The target is a Halobacterial output domain-containing protein from Actinomycetes, and the sequence used here may be just one domain of it. The site combines a stretch of helix, carrying both acidic and hydrophobic side chains, with neighboring strands and the short loop between them.

Target sequence: MDGYEDRAHLEWWANRSTCLARIPVRLRQAAVPDDRAWDAVVSAPLDSGAREDMQFLIEASPYFTLRFADDSVNEVEVERSGDGSRLRLSAVPET

The binder was a nanobody (VHH) that started from this sequence: QVQLVESGGGLVQPGGSLRLSCVASGFSLSSSDPKLMGWFRQAPGKEREGLSLILIGFGGLTSYSDSVKGRFTISRDNAKNTVYLQMNSLKPEDTAVYYCVAFVRVSGKYREYWGQGTQVTVSS

The two are predicted to dock like this:
Amino acid sequence: MDGYEDRAHLEWWANRSTCLARIPVRLRQAAVPDDRAWDAVVSAPLDSGAREDMQFLIEASPYFTLRFADDSVNEVEVERSGDGSRLRLSAVPET
Amino acid sequence: QVQLVESGGGLVQPGGSLRLSCVASGFSLSSSDPKLMGWFRQAPGKEREGLSLILIGFGGLTSYSDSVKGRFTISRDNAKNTVYLQMNSLKPEDTAVYYCVAFVRVSGKYREYWGQGTQVTVSS
């Protein structure tokens, strides 16, 4: 069920200046008590190679930058949800 | 068991070049499993800095930090199970211990491995 059209990107940063992946997603607010969580779906289907690369990056570090259309960002922890095309994003507390 | 062995470090004058090598054992660069490999460095009294990474997978992505982009080039030779860092236009601030890193699948889990490091000194 696609309740929202918020567009964003998930970015995997290997270090402060090196972005290895930038993945377009569509967001909706997660139905959880925490207002700092989102459900996401990748905007275009990934081929099997891109899916394997994405899974590997999540396993290497589940922390991504969620970049909104207005260029604001949140650090999020990414988990795969369901059978692999959907993601759960949870905001990481600011430090 | 996984091992990474760096070589090619040494003393070089500013503006010079070095090529670092990282020979991997315990896994194959030619296997179909994705592998993330690359180079970090650490100067005395500073935090470890990521320089360049290559995703050896279906997409084949590479990345560079701004501090080395345009001067350093990561590459690989699957037949020799080796990843390289070509370092050009070296500056005194490039002086550091350079480490090879690999994040690979071992026994069903992705694990992080580091080499022992190789010293690079840029000085006149």

Residues are numbered sequentially along each chain, not by an antibody scheme. All structures and binding changes were predicted by computer, and none was measured in the lab. Each design added mutations to the best sequence so far, called the parent. The starting nanobody could not be placed reliably on the target, so it had no trustworthy contacts.

The first design combined P34A in CDR1 with Y110L in CDR3, and the modeled complex suggested looser binding than the parent's. The mutations removed a proline's backbone constraint and traded an aromatic ring for a branched aliphatic side chain. Neither version settled into a dependable position, so contacts could not explain the loss, and the parent was kept.

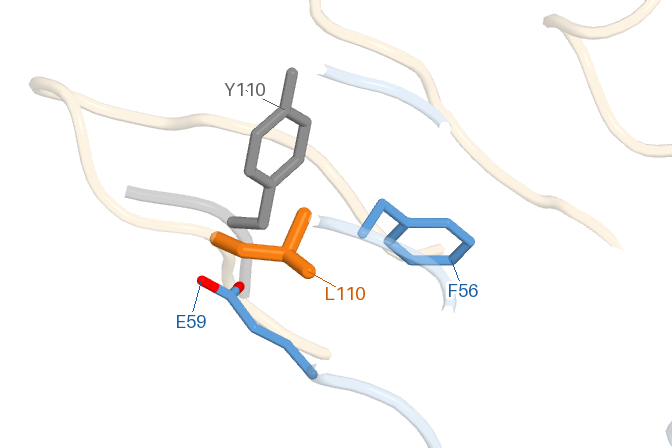
Y110L near target F56 and E59, with the parent laid onto the new pose, the old side chain in gray, the new one in orange and target residues in blue. In every panel, a dashed line is a polar contact in that particular model; the description keeps to bonds found in a majority of the models.

The G59H variant showed essentially unchanged predicted binding. Histidine put a polar ring at a CDR2 position that had no side chain before, but the nanobody's placement remained uncertain. The mutation was not carried forward.

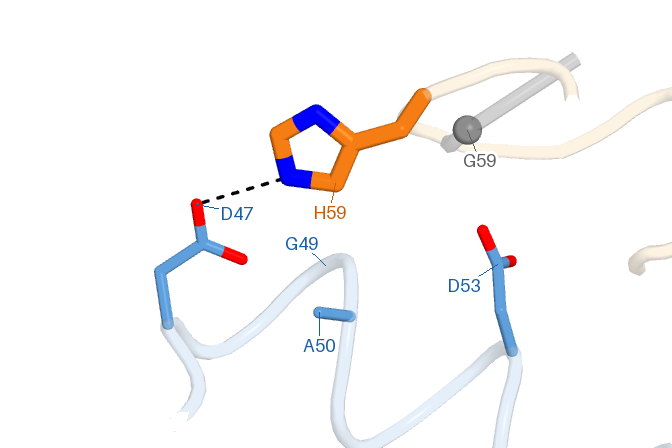
G59H with target D47, G49, A50 and D53.

For L36S in CDR1 plus G57R in CDR2, predicted affinity declined from the parent's. A hydrophobic leucine became small and polar, while a flexible glycine became long and positively charged. Arginine might seem a natural partner for an acidic helix, but there was no reliable model to show a pairing, or to say which mutation hurt. Both were dropped.

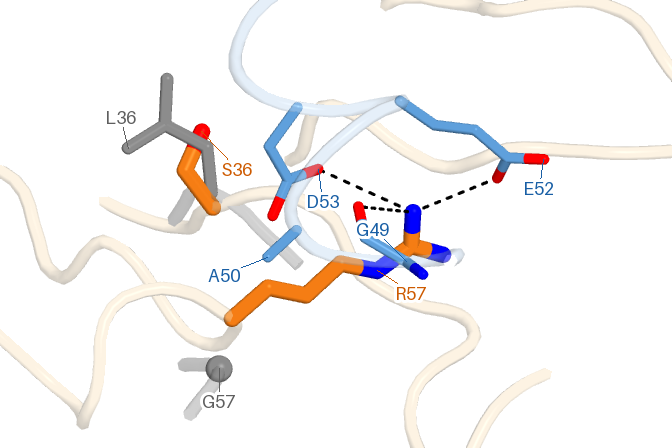
G57R and L36S with target G49, A50, E52 and D53, the parent overlaid on the new pose.

With Y110K, the binder's modeled hold on the target loosened. This CDR3 mutation came alone, so tyrosine was preferred to lysine here, perhaps because a flat ring offers a better packing surface than a flexible, charged chain. No dependable contacts were available to check that idea, and Y110 stayed.

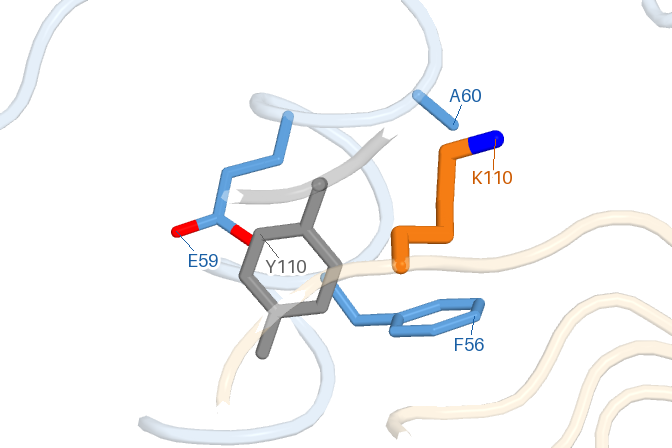
Y110K beside target F56, E59 and A60.

Modeling suggested that L61V in CDR2 together with R105N in CDR3 weakened binding. Both side chains became shorter, and the second lost its positive charge. With the binding geometry unresolved, the cost could not be assigned to either, and the parent stood.

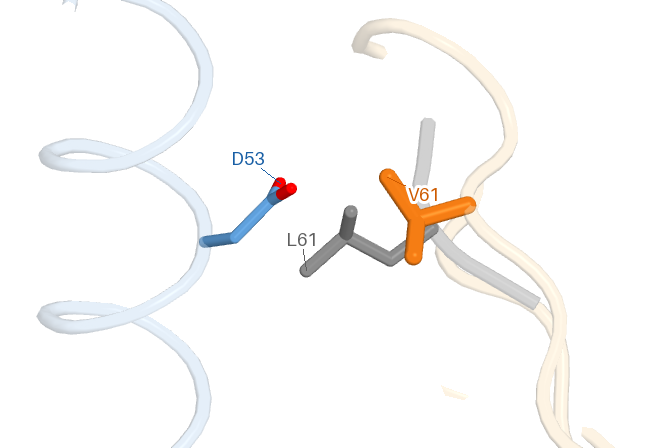
L61V near target D53, with the parent superimposed on the new pose.

The variant carrying F58W in CDR2 and F103D in CDR3 showed reduced predicted binding. One phenylalanine grew into a larger aromatic, and the other became a small acid. Extra negative charge could be unwelcome near an acidic helix, but the pose was too uncertain to support that over an effect of the tryptophan. Neither was kept.

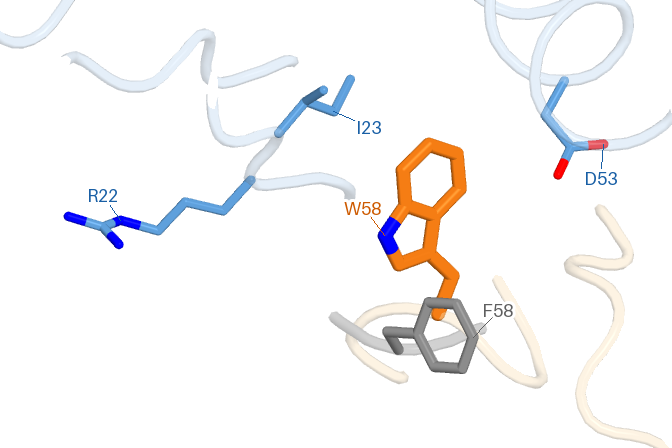
F58W with target R22, I23 and D53, the parent laid onto the new pose.

For G60S with L61F, predicted affinity hardly departed from the parent's. These neighboring CDR2 mutations added a hydroxyl and replaced leucine with an aromatic ring. The nanobody still lacked a well-defined position on the target, and the starting sequence remained the parent.

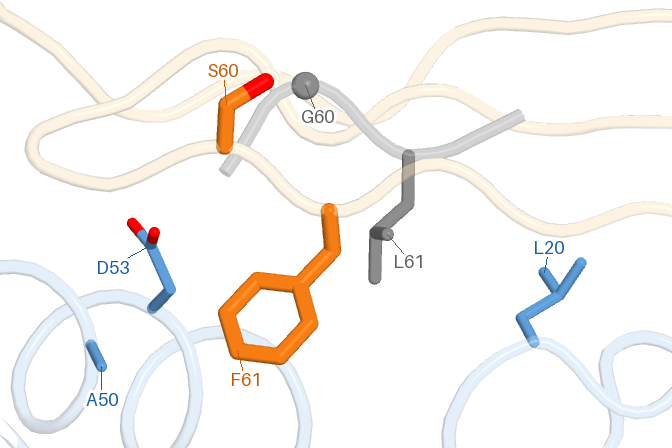
G60S and L61F with target L20, A50 and D53.

With L55N in CDR2, the computed hold on the target loosened. Asparagine is close to leucine in size but polar, which suggested that hydrophobic character mattered at this position. The models were too uncertain to identify a partner for it, and leucine was retained.

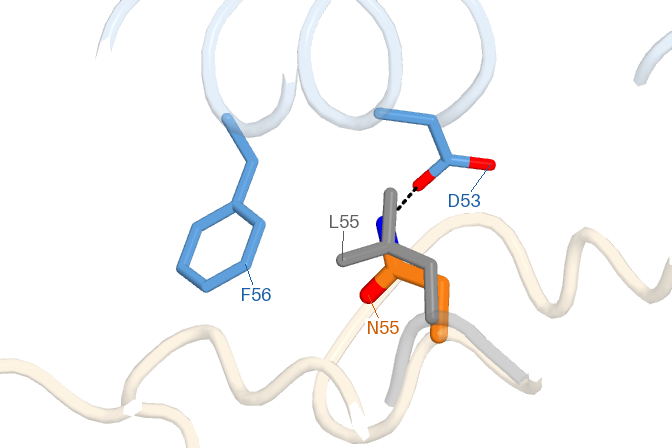
L55N near target D53 and F56, with the parent overlaid on the new pose.

The modeled complex suggested that G59T in CDR2 tightened binding greatly. Where the glycine version had no settled position, the nanobody now docked in a defined way. Its T59 packed against A50 and D53 on the target helix and hydrogen-bonded to D53 through both its backbone and its side chain.

Threonine suits such a spot: its hydroxyl can donate a hydrogen bond to a carboxylate, its methyl group can rest against a small neighbor, and its branching restricts a loop that glycine leaves flexible. Histidine had made little difference here, so the benefit probably depended on this compact shape as well as on polarity. The G59T design became the parent.

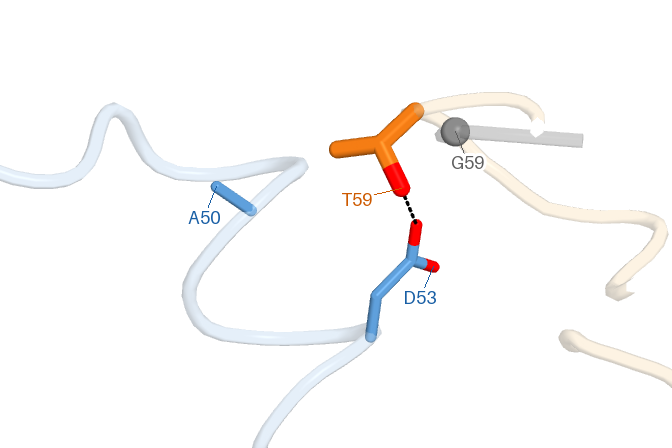
G59T with target A50 and D53.

The variant with P34S in CDR1 and F58S in CDR2 showed weaker predicted binding than this new parent. Binder P34 had rested against target F56, and serine kept that contact while adding a hydrogen bond to target D53. Binder F58 had lain against target G49, E52 and D53, whereas S58 kept only the G49 packing and the backbone hydrogen bond to D53. The added hydrogen bond apparently did not make up for lost packing or loop rigidity, and the pair was discarded.

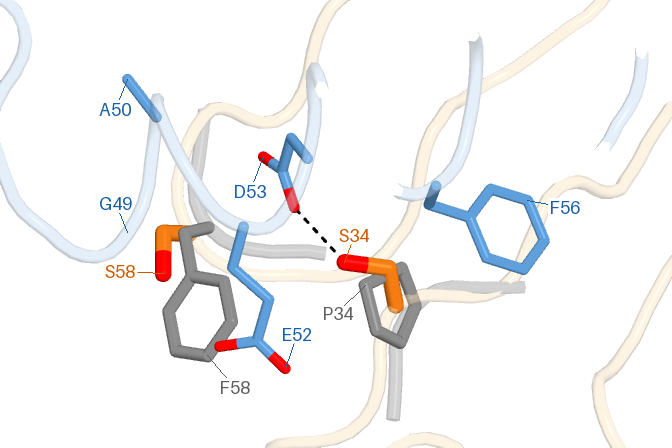
P34S and F58S with target G49, A50, E52, D53 and F56.

Predicted affinity for L36V in CDR1 fell below the parent's. Leucine had packed against target W12 and F56, linking a strand to the helix. The shorter valine met target L20 and F56 but no longer reached W12. Elsewhere, binder F103 lost its packing on target F56 and A60, although binder L53 picked up target T18 and binder Y110 picked up A60. Leucine's extra reach seemed to fit this aromatic patch better, and it stayed.

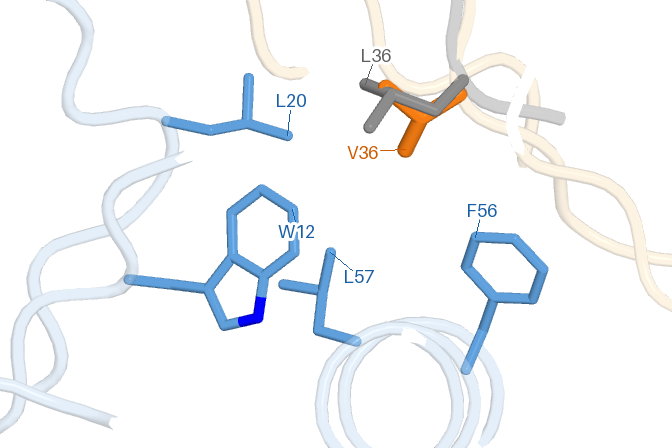
L36V among target W12, L20, F56 and L57.

With F58S and T62Q, both in CDR2, the modeled hold was about the same. Serine again gave up packing against target E52 and D53 while preserving the G49 contact and the backbone hydrogen bond to D53. Binder position 62 only grazed target L20, whether it was threonine or glutamine. The contacts did not explain why the lost packing cost so little, and the parent was unchanged.

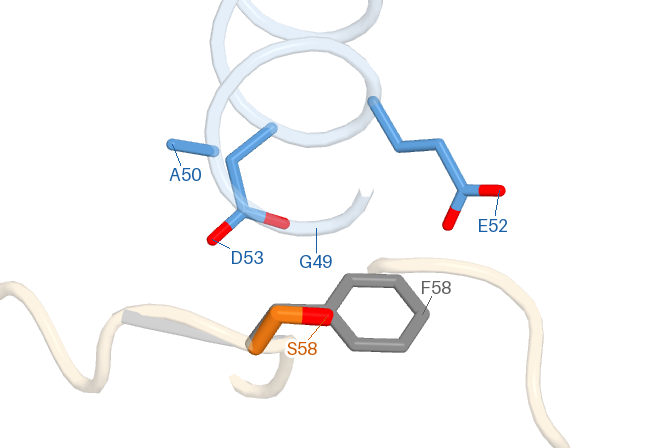
F58S, from the design that also carried T62Q, with target G49, A50, E52 and D53.

Modeling suggested that F58S on its own loosened binding. The local picture was the same, with packing reduced to target G49 and the backbone bond to target D53 intact, but this time binder F103 also came away from target F56 and A60. Comparison with the previous design hinted that T62Q had offset the loss, although no new glutamine contact showed how. The effect of a small residue at position 58 appeared to depend on the rest of the binder, and the serine was not adopted.

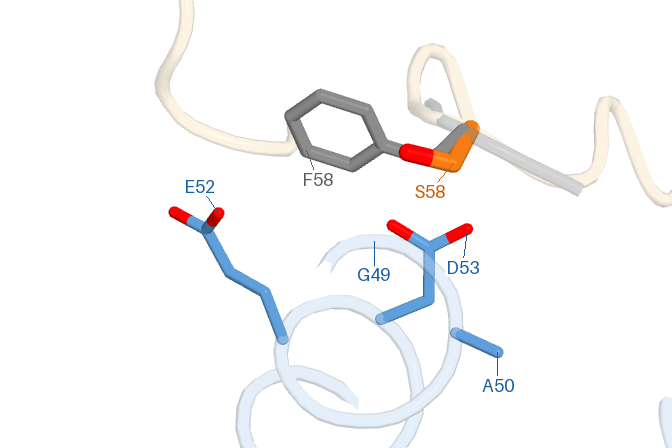
F58S with target G49, A50, E52 and D53.

The variant combining L55T in CDR2 with Y110S in CDR3 showed sharply reduced predicted binding. In the parent, L55 packed against target D53, F56 and L57, while Y110 lay against target F56 and E59. With small polar residues at both positions, the nanobody could no longer be placed reliably, and the design was rejected. Removing two partners of target F56 at once was a plausible cause. Their shares could not be separated, though L55N and Y110K had each been unfavorable alone.

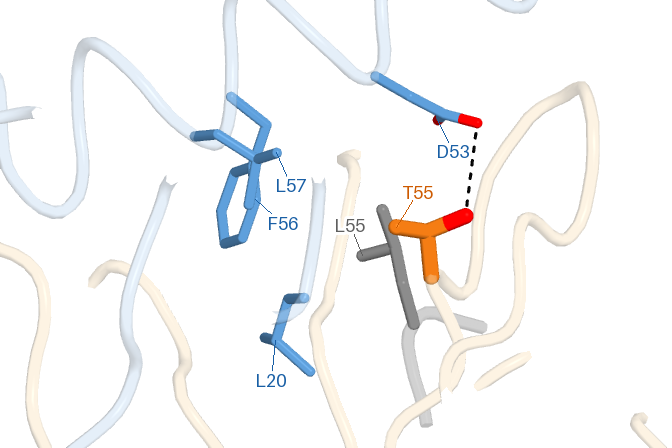
L55T with target L20, D53, F56 and L57.

For the CDR2 pair L53Y and L55I, computed affinity declined. Binder L53 had contacted target A14, and the larger tyrosine spread onto T18 and L20 as well. Isoleucine at 55, however, kept only target L57 and lost D53 and F56. Target L20 also changed partners, gaining binder L36 and losing binder L61. Wider coverage of the strands may have come at the expense of the helix, but either mutation could have been responsible. Both leucines remained.

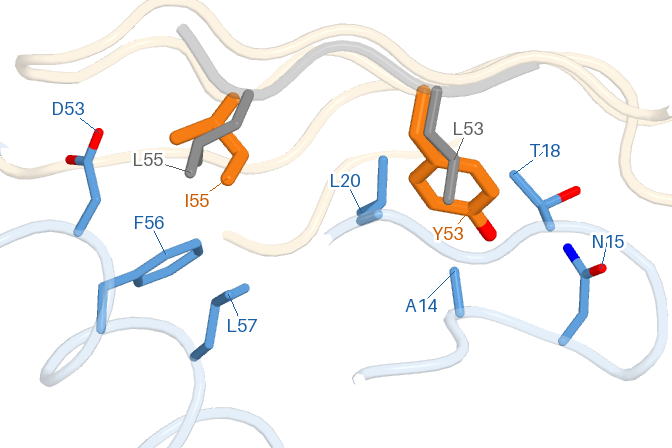
L53Y and L55I with target A14, N15, T18, L20, D53, F56 and L57.

With L53V in CDR2 and F103M in CDR3, the predicted hold tightened greatly. Although smaller than leucine, valine kept the contact with target A14 and added L20. Binder F103 had packed against target F56 and A60, whereas methionine merely brushed A60.

Those contacts alone hardly accounted for so large a gain. One possibility is that trimming bulk let the two surfaces sit together more comfortably. Neither mutation was tried alone, so the credit belonged to the pair, and both joined G59T in the new parent.

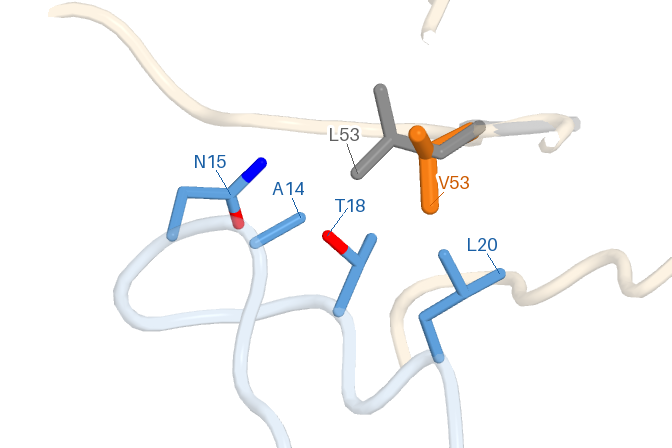
L53V with target A14, N15, T18 and L20.

The modeled complex suggested that T62V in CDR2 with R105Y in CDR3 left binding about where it was. Position 62 stayed at the fringe of target L20. Binder R105 had formed a salt bridge with target E59, and tyrosine found no consistent contact in its place, while binder V53 gained packing on target T18. The salt bridge may have contributed little, as is common when one is exposed to water, or its loss may have been offset. The parent was retained.

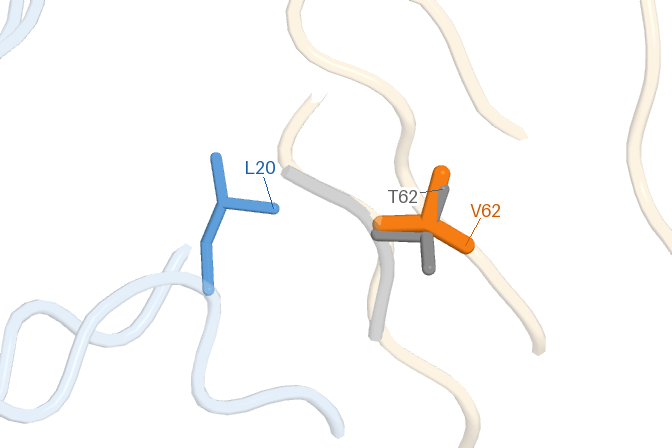
T62V beside target L20.

The L61I variant showed reduced predicted binding. Both leucine and isoleucine at this CDR2 position packed against target L20, and binder V53 even gained a contact with target T18, so the contacts offered no clear explanation. Isoleucine branches closer to the backbone, which may have suited the loop less well. L61 was kept.

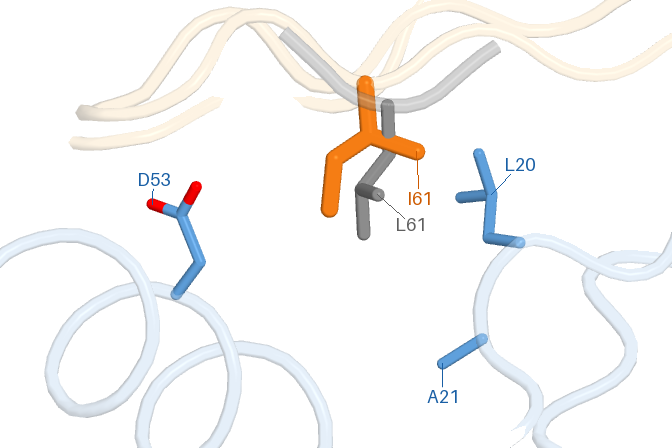
L61I with target L20, A21 and D53.

For F58G in CDR2 with M103L in CDR3, predicted affinity improved on the parent's. Glycine only skimmed target G49, E52 and D53, giving up phenylalanine's packing and the backbone hydrogen bond to D53. Leucine at 103 lightly touched target F56 as well as A60. Meanwhile, binder T59 shifted its packing from target A50 to G49, and binder L61 gained a contact with target D53.

Glycine can adopt backbone shapes that are unfavorable for serine, so it may have let CDR2 resettle in a way that F58S could not. The gain could equally have come from M103L, since the two were not separated. Both were carried forward.

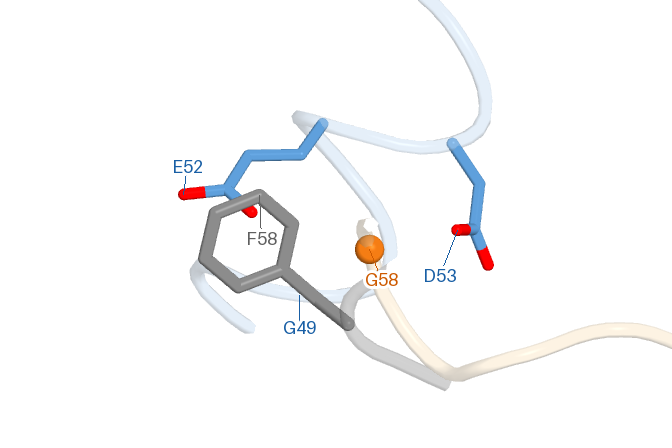
F58G with target G49, E52 and D53.

That design was the best overall. It differed from the start by L53V, F58G, G59T and F103L, had a confidently modeled interface, and was predicted to bind far better.

Final sequence: QVQLVESGGGLVQPGGSLRLSCVASGFSLSSSDPKLMGWFRQAPGKEREGLSVILIGGTGLTSYSDSVKGRFTISRDNAKNTVYLQMNSLKPEDTAVYYCVALVRVSGKYREYWGQGTQVTVSS

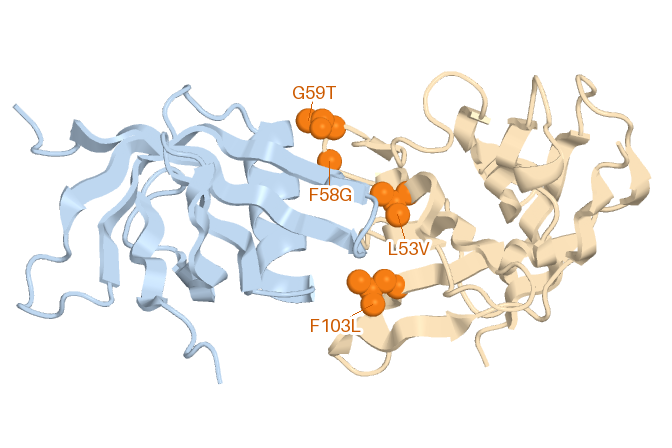
The whole final complex, with the target in pale blue, the binder in pale orange and the side chains that differ from the start as orange spheres.

Against this target, the predictions favored a compact polar anchor next to a well-fitted hydrophobic patch. The anchor was threonine at binder position 59, hydrogen-bonded to target D53 through backbone and side chain, and it gave the only large gain traced to a single mutation. The patch centered on target F56, surrounded by binder P34, L36, L55 and Y110. Leucine was preferred at 36, where it also reached target W12 and L20, at 55, and at 61, where it spanned target L20 and D53. Tyrosine was preferred at 110, lying along target F56, E59 and A60.

Around that core, the predictions favored less bulk: valine at binder position 53 against target A14 and L20, glycine at 58 and leucine at 103, though each arrived as half of a pair. The framework also took part in the final model, without being tested by mutation. Binder F40 met target N15, binder S65 met target S17, and binder S63 packed against target T18 and L20 while hydrogen-bonding to the backbone of C19. Binder position 62 and the salt bridge from binder R105 to target E59 appeared more forgiving.

The changes to avoid, by these predictions, were polar or charged replacements at binder positions 55 and 110, serine alone at 58, and even the mild-looking swaps of L36 to valine or L61 to isoleucine. Side chains that fit the surface appeared to matter more than ones that simply touched more of it.